# Designing an Antibody Against a Bacterial Thioredoxin

How does an antibody hold a surface where charged side chains, exposed backbone and small hydrophobic patches lie side by side? Polar groups that give up water need new partners, while nonpolar groups need a close fit. This site on thioredoxin from Cytophagia poses both problems.

Nothing here has been assayed: all structures and binding effects are a model's predictions.

Target sequence: MTPINTTPSTVLILFYQTVGIEQCAVFEQLKAQFSNQAKFIMVEVGHNPEVANSFEINTATLPTIVEINNGKETWRHMGAFETNDMIQHLAGFHGQDMMYA

Starting antibody Fv: VH: EVQLVQSGAEVKKPGASVKVSCKASGYGFLPYYSHWVRQAPGQGLEWMGRIFGYNGEINYAQKFQGRVTMTRDTSISTAYMELSRLRSDDTAVYYCARVGMAYWGQGTLVTVSS VL: QSVLTQPPSVSEAPRQRVTISCSGSSSNIGVEFVHWYQQLPGKAPKLLIYYDDLRAAGVSDRFSGSKSGTSASLAISGLQSEDEADYYCAAWDSSLNEKVFGGGTKLTVL

Here is the predicted structure of the unmutated complex.
């Protein structure tokens, strides 16, 4: 049964630079698979320094993924990531109440 | 659950230093800044600075430059703020805050009196 | 002087609506997200609104944030006595490389 409410409460934001373009492709793959469960936003830091500042992104840890659930940041990942690791994260956190405990 | 637990209240004489600790749990330590904010009795919030968990990179508020030192120990997920050459107008509650300042410690009262 | 300017106090009757303003500049509110904090007497500040208009988890939909140009506003509808608190706006300032707070606004519900 397809959920009636298609506005996900989870937002994932990828902060990146031009270096590591392959990480953007991984993020797009995740978007294609999980778009009904999360909103995926990509932010290039060089063109959006004010957004990066507001999220307290340090360039030493790019790429950085920020997860926001129900209006609150719940998780942050520093550096390169693999599709399978992200899939495990998304399936585990959405299937369990760990982030509310 | 995210928790920030600060060290206990302190009474200091003018000219001394104080070092306040803030132990974090529930979120990763490395990808976040720890911020320090103080509040004098009856006054507003005053940002003192921040330190990044991963590499220790610091921003100090200009007002405190030269008197404040921020450090961290990543092995115990703890941030520290040390304020030197204390004077009576440094009497305040000192807070730590993390994760975009969404989570705050309980505060540490530092009283500076002769 | 606070970098961000807030009225020192506001008051309004129960069940009514109040707004609290926060005035900044092009180096802070004009280019950075605004956050709002509630501080109950004797307590640490609590995040209410972050990134201009997003409510923190557990915050009533009676609270809303908005921004226009270099100014931001916190609105509270359906005022209740438990809303009596100090309210602070905050933003990063890209010129100073500092977090800046407003001076705080004491809300009284009459």
């Amino acid at each position: 049964m397809t959920p009636i409410n298609t506005t996900p409460s989870t937002v994932l934001i990828l902060f990146y630079q031009t270096v590591g373009i392959e990480q953007c492709a991984v993020f797009e793959q995740l978007k294609a698979q999980f778009s009904n469960q999360a909103k995926f936003i990509m932010v290039e830091v060089g063109h959006n320094p004010e957004v990066a500042n507001s999220f307290e992104i340090n360039t030493a840890t790019l790429p950085t993924i920020v997860e926001i659930n129900n209006g609150k940041e719940t998780w942050r990942h520093m550096g390169a990531f693999e599709t399978n690791d992200m899939i495990q994260h998304l399936a585990g956190f959405h299937g369990q109440d760990m982030m509310y405990a | 659950e995210v928790q920030l637990v600060q060290s206990g209240a302190e009474v200091k004489k003018p000219g001394a230093s104080v070092k306040v600790s803030c132990k974090a749990s529930g979120y990763g330590f490395l990808p976040y800044y720890s911020h320090w904010v103080r509040q004098a009795p009856g006054q507003g919030l005053e940002w003192m600075g921040r330190i990044f968990g991963y590499n220790g990179e610091i921003n100090y508020a200009q007002k405190f430059q030269g008197r404040v030192t921020m450090t961290r120990d990543t092995s115990i997920s703890t941030a520290y703020m040390e304020l030197s050459r204390l004077r009576s107008d440094d009497t305040a509650v000192y807070y730590c805050a993390r994760v975009g300042m969404a989570y705050w410690g309980q505060g540490t009262l530092v009283t500076v009196s002769s | 002087q606070s970098v961000l300017t807030q009225p020192p106090s506001v008051s309004e009757a129960p069940r009514q609506r109040v707004t609290i303003s926060c005035s900044g500049s092009s180096s802070n509110i004009g280019v950075e997200f605004v956050h709002w904090y509630q501080q109950l007497p004797g307590k640490a500040p609590k995040l209410l609104i972050y990134y201009d208009d997003l409510r923190a988890a557990g915050v009533s939909d009676r609270f809303s944030g908005s921004k226009s140009g270099t100014s931001a506003s916190l609105a509270i509808s359906g005022l209740q006595s438990e809303d009596e608190a100090d309210y602070y706006c905050a933003a990063w300032d890209s010129s100073l490389n500092e977090k800046v707070f407003g001076g705080g606004t004491k809300l009284t519900v009459l």

Numbering runs sequentially along each chain. Antibody residues are marked VH or VL, and unmarked residues belong to the target. Each round mutates the incumbent, the best design so far.

## Round 1

Q: Would VL E32F strengthen the antibody's grip?

A: Yes, predicted binding strengthens, and this variant becomes the incumbent. In CDR-L1, VL Glu32 hydrogen-bonds to Asn53 and Ser54 but lies against Glu50, another acid. Phenylalanine gives up those bonds and rests on Glu50 and Asn53. An uncharged ring probably suits this helical surface better.

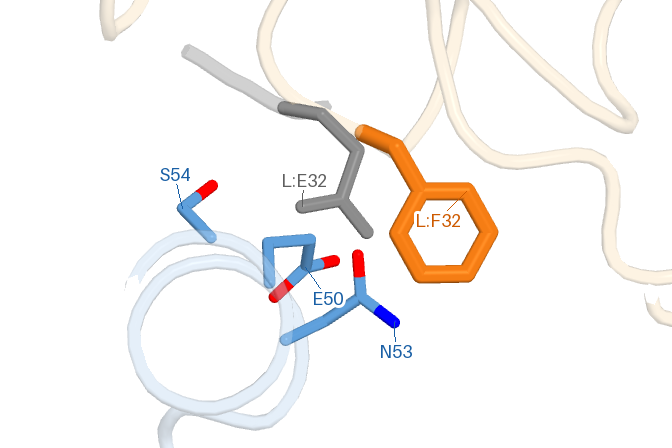
VL E32F beside Glu50, Asn53 and Ser54, with the old side chain gray, the new orange and target residues blue. Only one of the repeated predictions is pictured each time, with dashes for its possible hydrogen bonds; the text goes by what most predictions agree on, which may be fewer bonds.

## Round 2

Q: Should VH P31D be considered a gain-of-binding variant?

A: No, it is predicted to lose substantial binding. VH Pro31 in CDR-H1 lies against Arg76. Aspartate could in principle pair with that arginine, yet no reliable binding arrangement emerges. Proline's rigidity may help shape the loop.

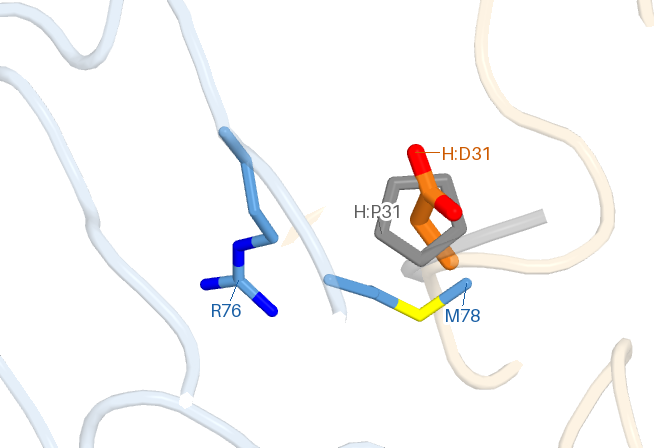
VH P31D with Arg76 and Met78.

## Round 3

Q: What is the expected binding outcome of VH Y32M?

A: Probably much diminished binding. VH Tyr32 in CDR-H1 hydrogen-bonds to Glu73 and presses against both Glu73 and Arg76. Methionine keeps only Arg76. The antibody shifts, and hydrogen bonds from VH Tyr27 and VH Tyr103 also disappear, suggesting that VH Tyr32 helps position it.

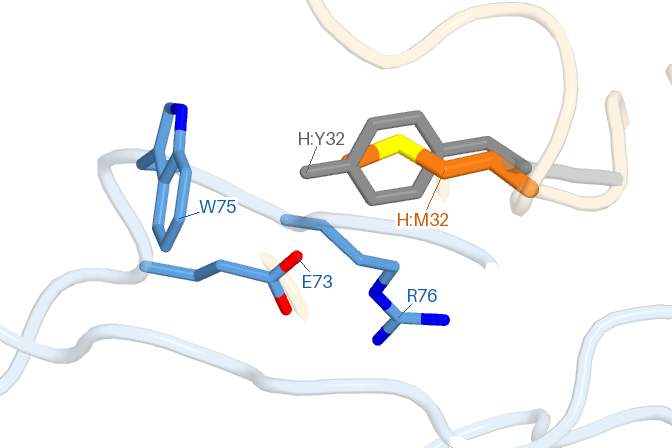
VH Y32M with Glu73, Trp75 and Arg76.

## Round 4

Q: How does VH V99Y fare against the incumbent?

A: It fares worse in the prediction. VH Val99 in CDR-H3 touches Glu73. Tyrosine finds no lasting contact, and VH Tyr27 also stops packing against Glu73. The ring may be too bulky here.

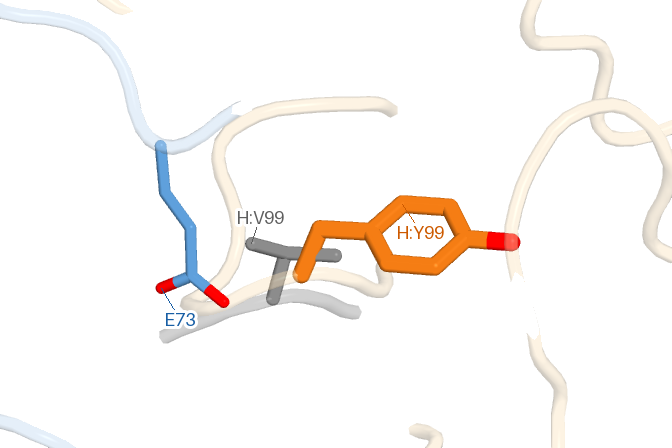
VH V99Y with Glu73.

## Round 5

Q: Would VH Y27H with VH Y32E tighten the grip?

A: No, the modelled grip weakens sharply. Both CDR-H1 tyrosines hydrogen-bond to Glu73, VH Tyr27 through the target's backbone, and the variant cannot be placed confidently. Repulsion between the new glutamate and Glu73 is plausible, but this round cannot separate the mutations.

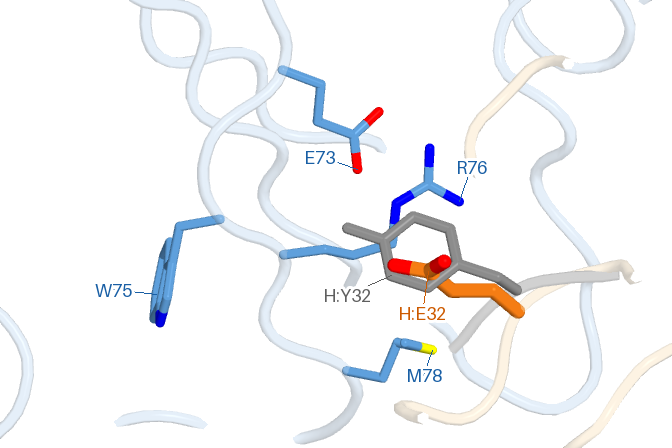
VH Y32E with Glu73, Trp75, Arg76 and Met78.

## Round 6

Q: Should VH Y33S with VH Y103E count as a gain of binding?

A: No, a large loss is predicted. VH Tyr33 in CDR-H1 covers Glu56 and hydrogen-bonds to Asn58, while VH Tyr103 in CDR-H3 bonds to Lys72. Both rings go, and with no dependable structure, neither mutation can be singled out.

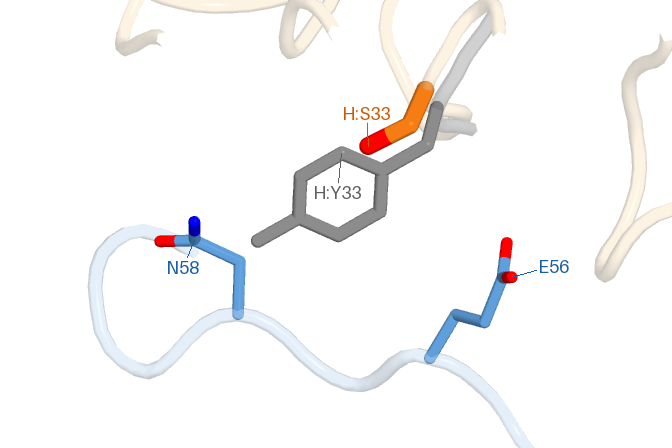
VH Y33S with Glu56 and Asn58, the variant overlaid on the earlier pose.

## Round 7

Q: What outcome should we expect from VH Y27H with VH G100T?

A: Probably improved binding, and both mutations carry forward. In CDR-H3, VH Gly100 only grazes Glu56, whereas threonine packs against Phe55 and Glu56. VH His27 gives up the tyrosine's contacts with Glu73 and Thr74, and VH Tyr103 loses Lys72. The new packing may outweigh these losses, though neither mutation is tested alone.

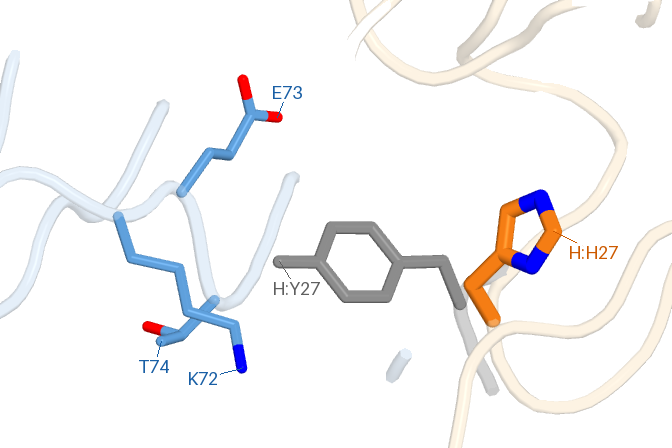
VH Y27H with Lys72, Glu73 and Thr74.

## Round 8

Q: How does VH M101R with VL Y50N compare with the incumbent?

A: It is predicted to fare better and takes over. VH Met101 in CDR-H3 scarcely reaches Glu56, but arginine lies along Glu73 and Thr74 and hydrogen-bonds to their backbone. A long hydrogen-bond donor plausibly suits this exposed strand.

In the framework, VL Asn50 keeps the tyrosine's bond to the Gly71 backbone and drops the one to Lys72. VL Ala57 trades Lys72 packing for a backbone bond with Asn70, and the VH Pro31 backbone gains a bond to Arg76. Credit belongs to the pair.

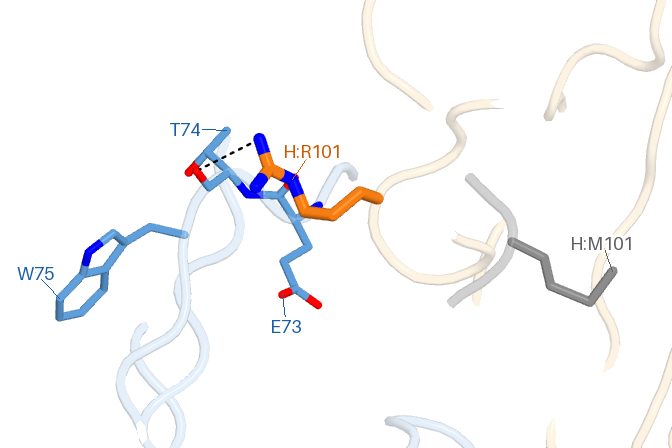
VH M101R with Glu73, Thr74 and Trp75, the old antibody overlaid on the new pose.

## Round 9

Q: Would VL W92R strengthen the hold on the target?

A: No, the predicted hold is far weaker. VL Trp92 in CDR-L3 rests on Asn53, which arginine only brushes. Three CDR-L1 contacts also vanish, including the VL Phe33 backbone bond to Ser54. The broad ring may steady both loops against the helix.

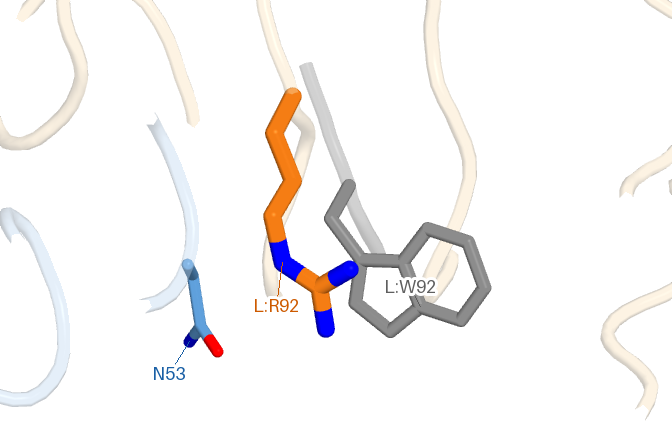
VL W92R with Asn53.

## Round 10

Q: Should VL F32R be considered a gain-of-binding variant?

A: No, computed binding falls steeply. Arginine keeps the ring's contacts with Glu50 and Asn53 and adds a salt bridge to Glu50. However, VL Val31 loses Glu50, VL Trp92 loses Asn53, and VL Phe33 loses its bond to Ser54. One charge pair apparently cannot repay that disruption.

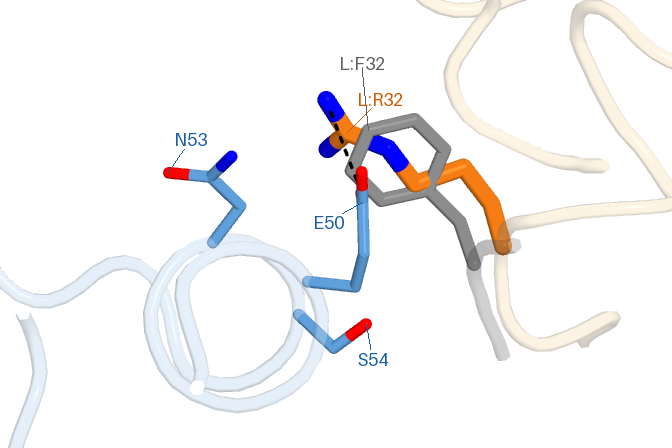
VL F32R with Glu50, Asn53 and Ser54.

## Round 11

Q: What is the expected outcome of VH Y32H with VH T100P?

A: Probably diminished binding. Histidine keeps Arg76 but loses the Glu73 hydrogen bond, and proline keeps Glu56 but loses Phe55. VH Arg101 also loses both bonds to the target backbone. Either the shorter ring or a stiffened CDR-H3 could contribute.

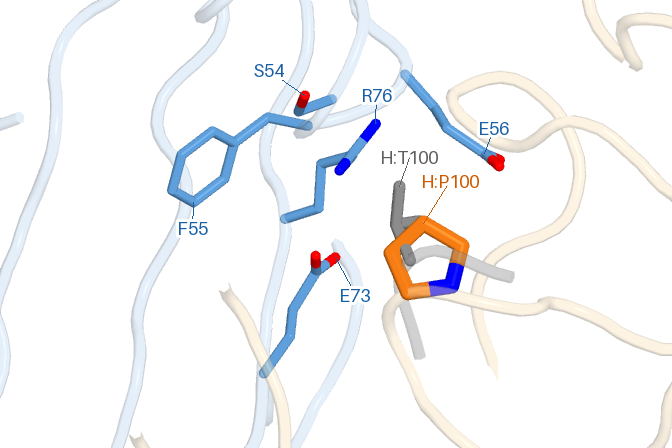
VH T100P with Ser54, Phe55, Glu56, Glu73 and Arg76.

## Round 12

Q: How does VH L30W with VH Y32D fare?

A: Far worse than the incumbent, the model predicts. In CDR-H1, tryptophan exchanges leucine's Met78 packing for a hydrogen bond to the Leu62 backbone. Aspartate loses Glu73 and Arg76 and merely skims Ala80. The antibody shifts, separating VH Pro31 from Arg76 and VH Thr100 from Phe55, so the new bond may just reflect displacement.

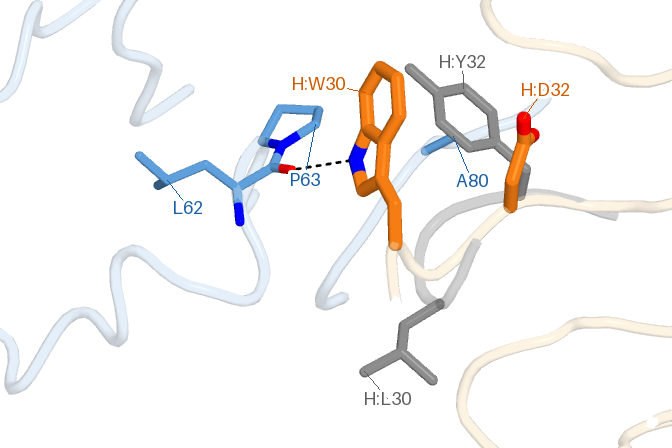
VH L30W and VH Y32D with Leu62, Pro63 and Ala80, the old antibody overlaid on the new pose.

## Round 13

Q: Would VH N55F strengthen the grip?

A: No, it greatly weakens predicted binding. VH Asn55 in CDR-H2 makes only glancing contact with Asn58 and Ala60, yet phenylalanine leaves the antibody's placement uncertain. The contacts do not explain so large a loss.

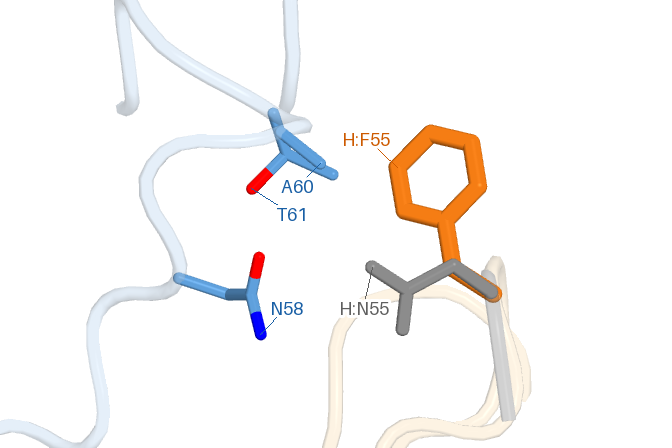
VH N55F with Asn58, Ala60 and Thr61, the variant overlaid on the earlier pose.

## Round 14

Q: Is VH T100M with VH R101F a gain-of-binding variant?

A: No, it is predicted to lose binding. Methionine retains Phe55 and Glu56 and adds Glu73. Phenylalanine, whose side chain cannot donate hydrogen bonds, gives up arginine's hold on Glu73 and Thr74. The VH Pro31 bond to Arg76 also goes. Extra packing seemingly fails to replace these bonds, though the mutations are not separated.

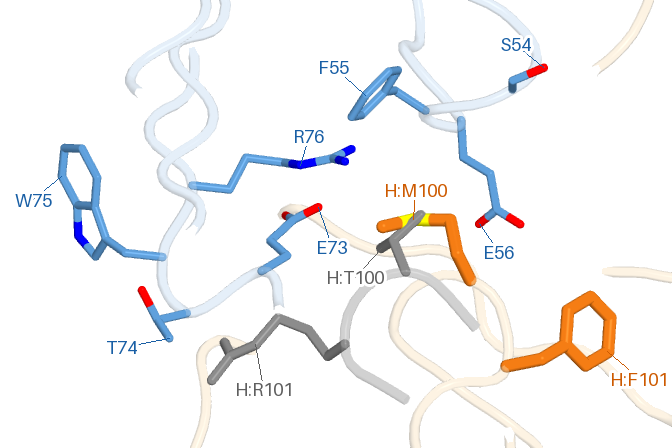
VH T100M and VH R101F with target residues including Phe55, Glu56, Glu73 and Thr74.

## Round 15

Q: What binding outcome is expected from VH L30V with VH V99I?

A: Probably little change, so the incumbent stays. VH Val30 still meets Met78, and VH Ile99, like the valine it replaces, hardly reaches Glu56. These conservative swaps preserve their local contacts, although VH Pro31 loses its bond to Arg76.

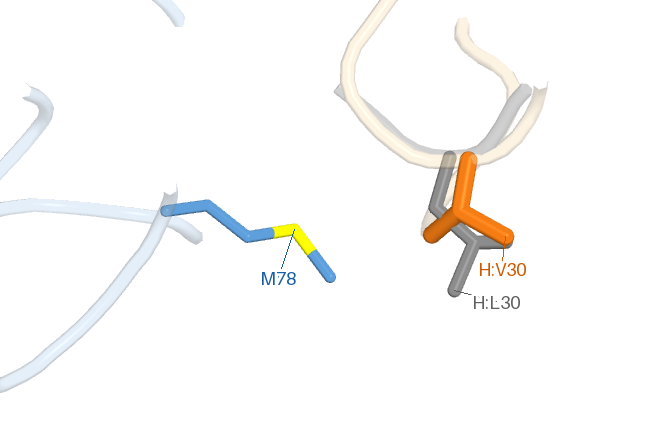
VH L30V with Met78.

## Round 16

Q: How does VH Y32F with VL V31I compare with the incumbent?

A: It fares far worse in the prediction. In CDR-L1, isoleucine touches Glu50 as valine does. Phenylalanine keeps Arg76 but lacks the hydroxyl that bonds to Glu73. That missing bond is the likelier cause, though the VL mutation could contribute.

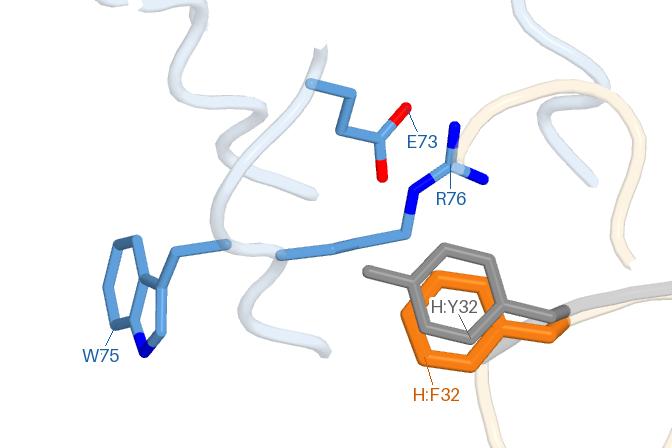
VH Y32F with Glu73, Trp75 and Arg76.

## What this target wants

The best design is the round 8 incumbent, carrying VH Y27H, G100T and M101R with VL E32F and Y50N. It is predicted to bind far better than the start, with a confidently modelled interface.

Final sequence: VH: EVQLVQSGAEVKKPGASVKVSCKASGHGFLPYYSHWVRQAPGQGLEWMGRIFGYNGEINYAQKFQGRVTMTRDTSISTAYMELSRLRSDDTAVYYCARVTRAYWGQGTLVTVSS VL: QSVLTQPPSVSEAPRQRVTISCSGSSSNIGVFFVHWYQQLPGKAPKLLINYDDLRAAGVSDRFSGSKSGTSASLAISGLQSEDEADYYCAAWDSSLNEKVFGGGTKLTVL

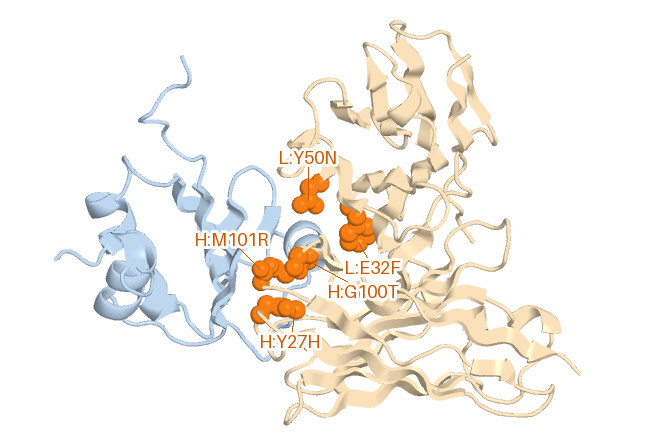
The final complex, with the target pale blue, the antibody pale orange and mutated side chains as orange spheres.

Along the target strand, the predictions favor hydrogen-bond donors with reach: VH Tyr32 for Glu73, and VH Arg101 for the backbone of Glu73 and Thr74. Nearby they favor VH Pro31 against Arg76 and a modest aliphatic residue at VH 30 against Met78.

On the helix, they favor aromatic rings at VL 32 and VL 92. Around Phe55, Glu56 and Asn58, the preferred design uses compact VH Thr100 alongside the polar contacts of VH Tyr33, VH His35 and VH Arg50.

The predictions discourage acids at VH 31 or VH 32, large rings at VH 55 or VH 99, and arginine at VL 32 or VL 92, even where it offers a salt bridge. Every variant that replaces VH Tyr32 is predicted to bind worse.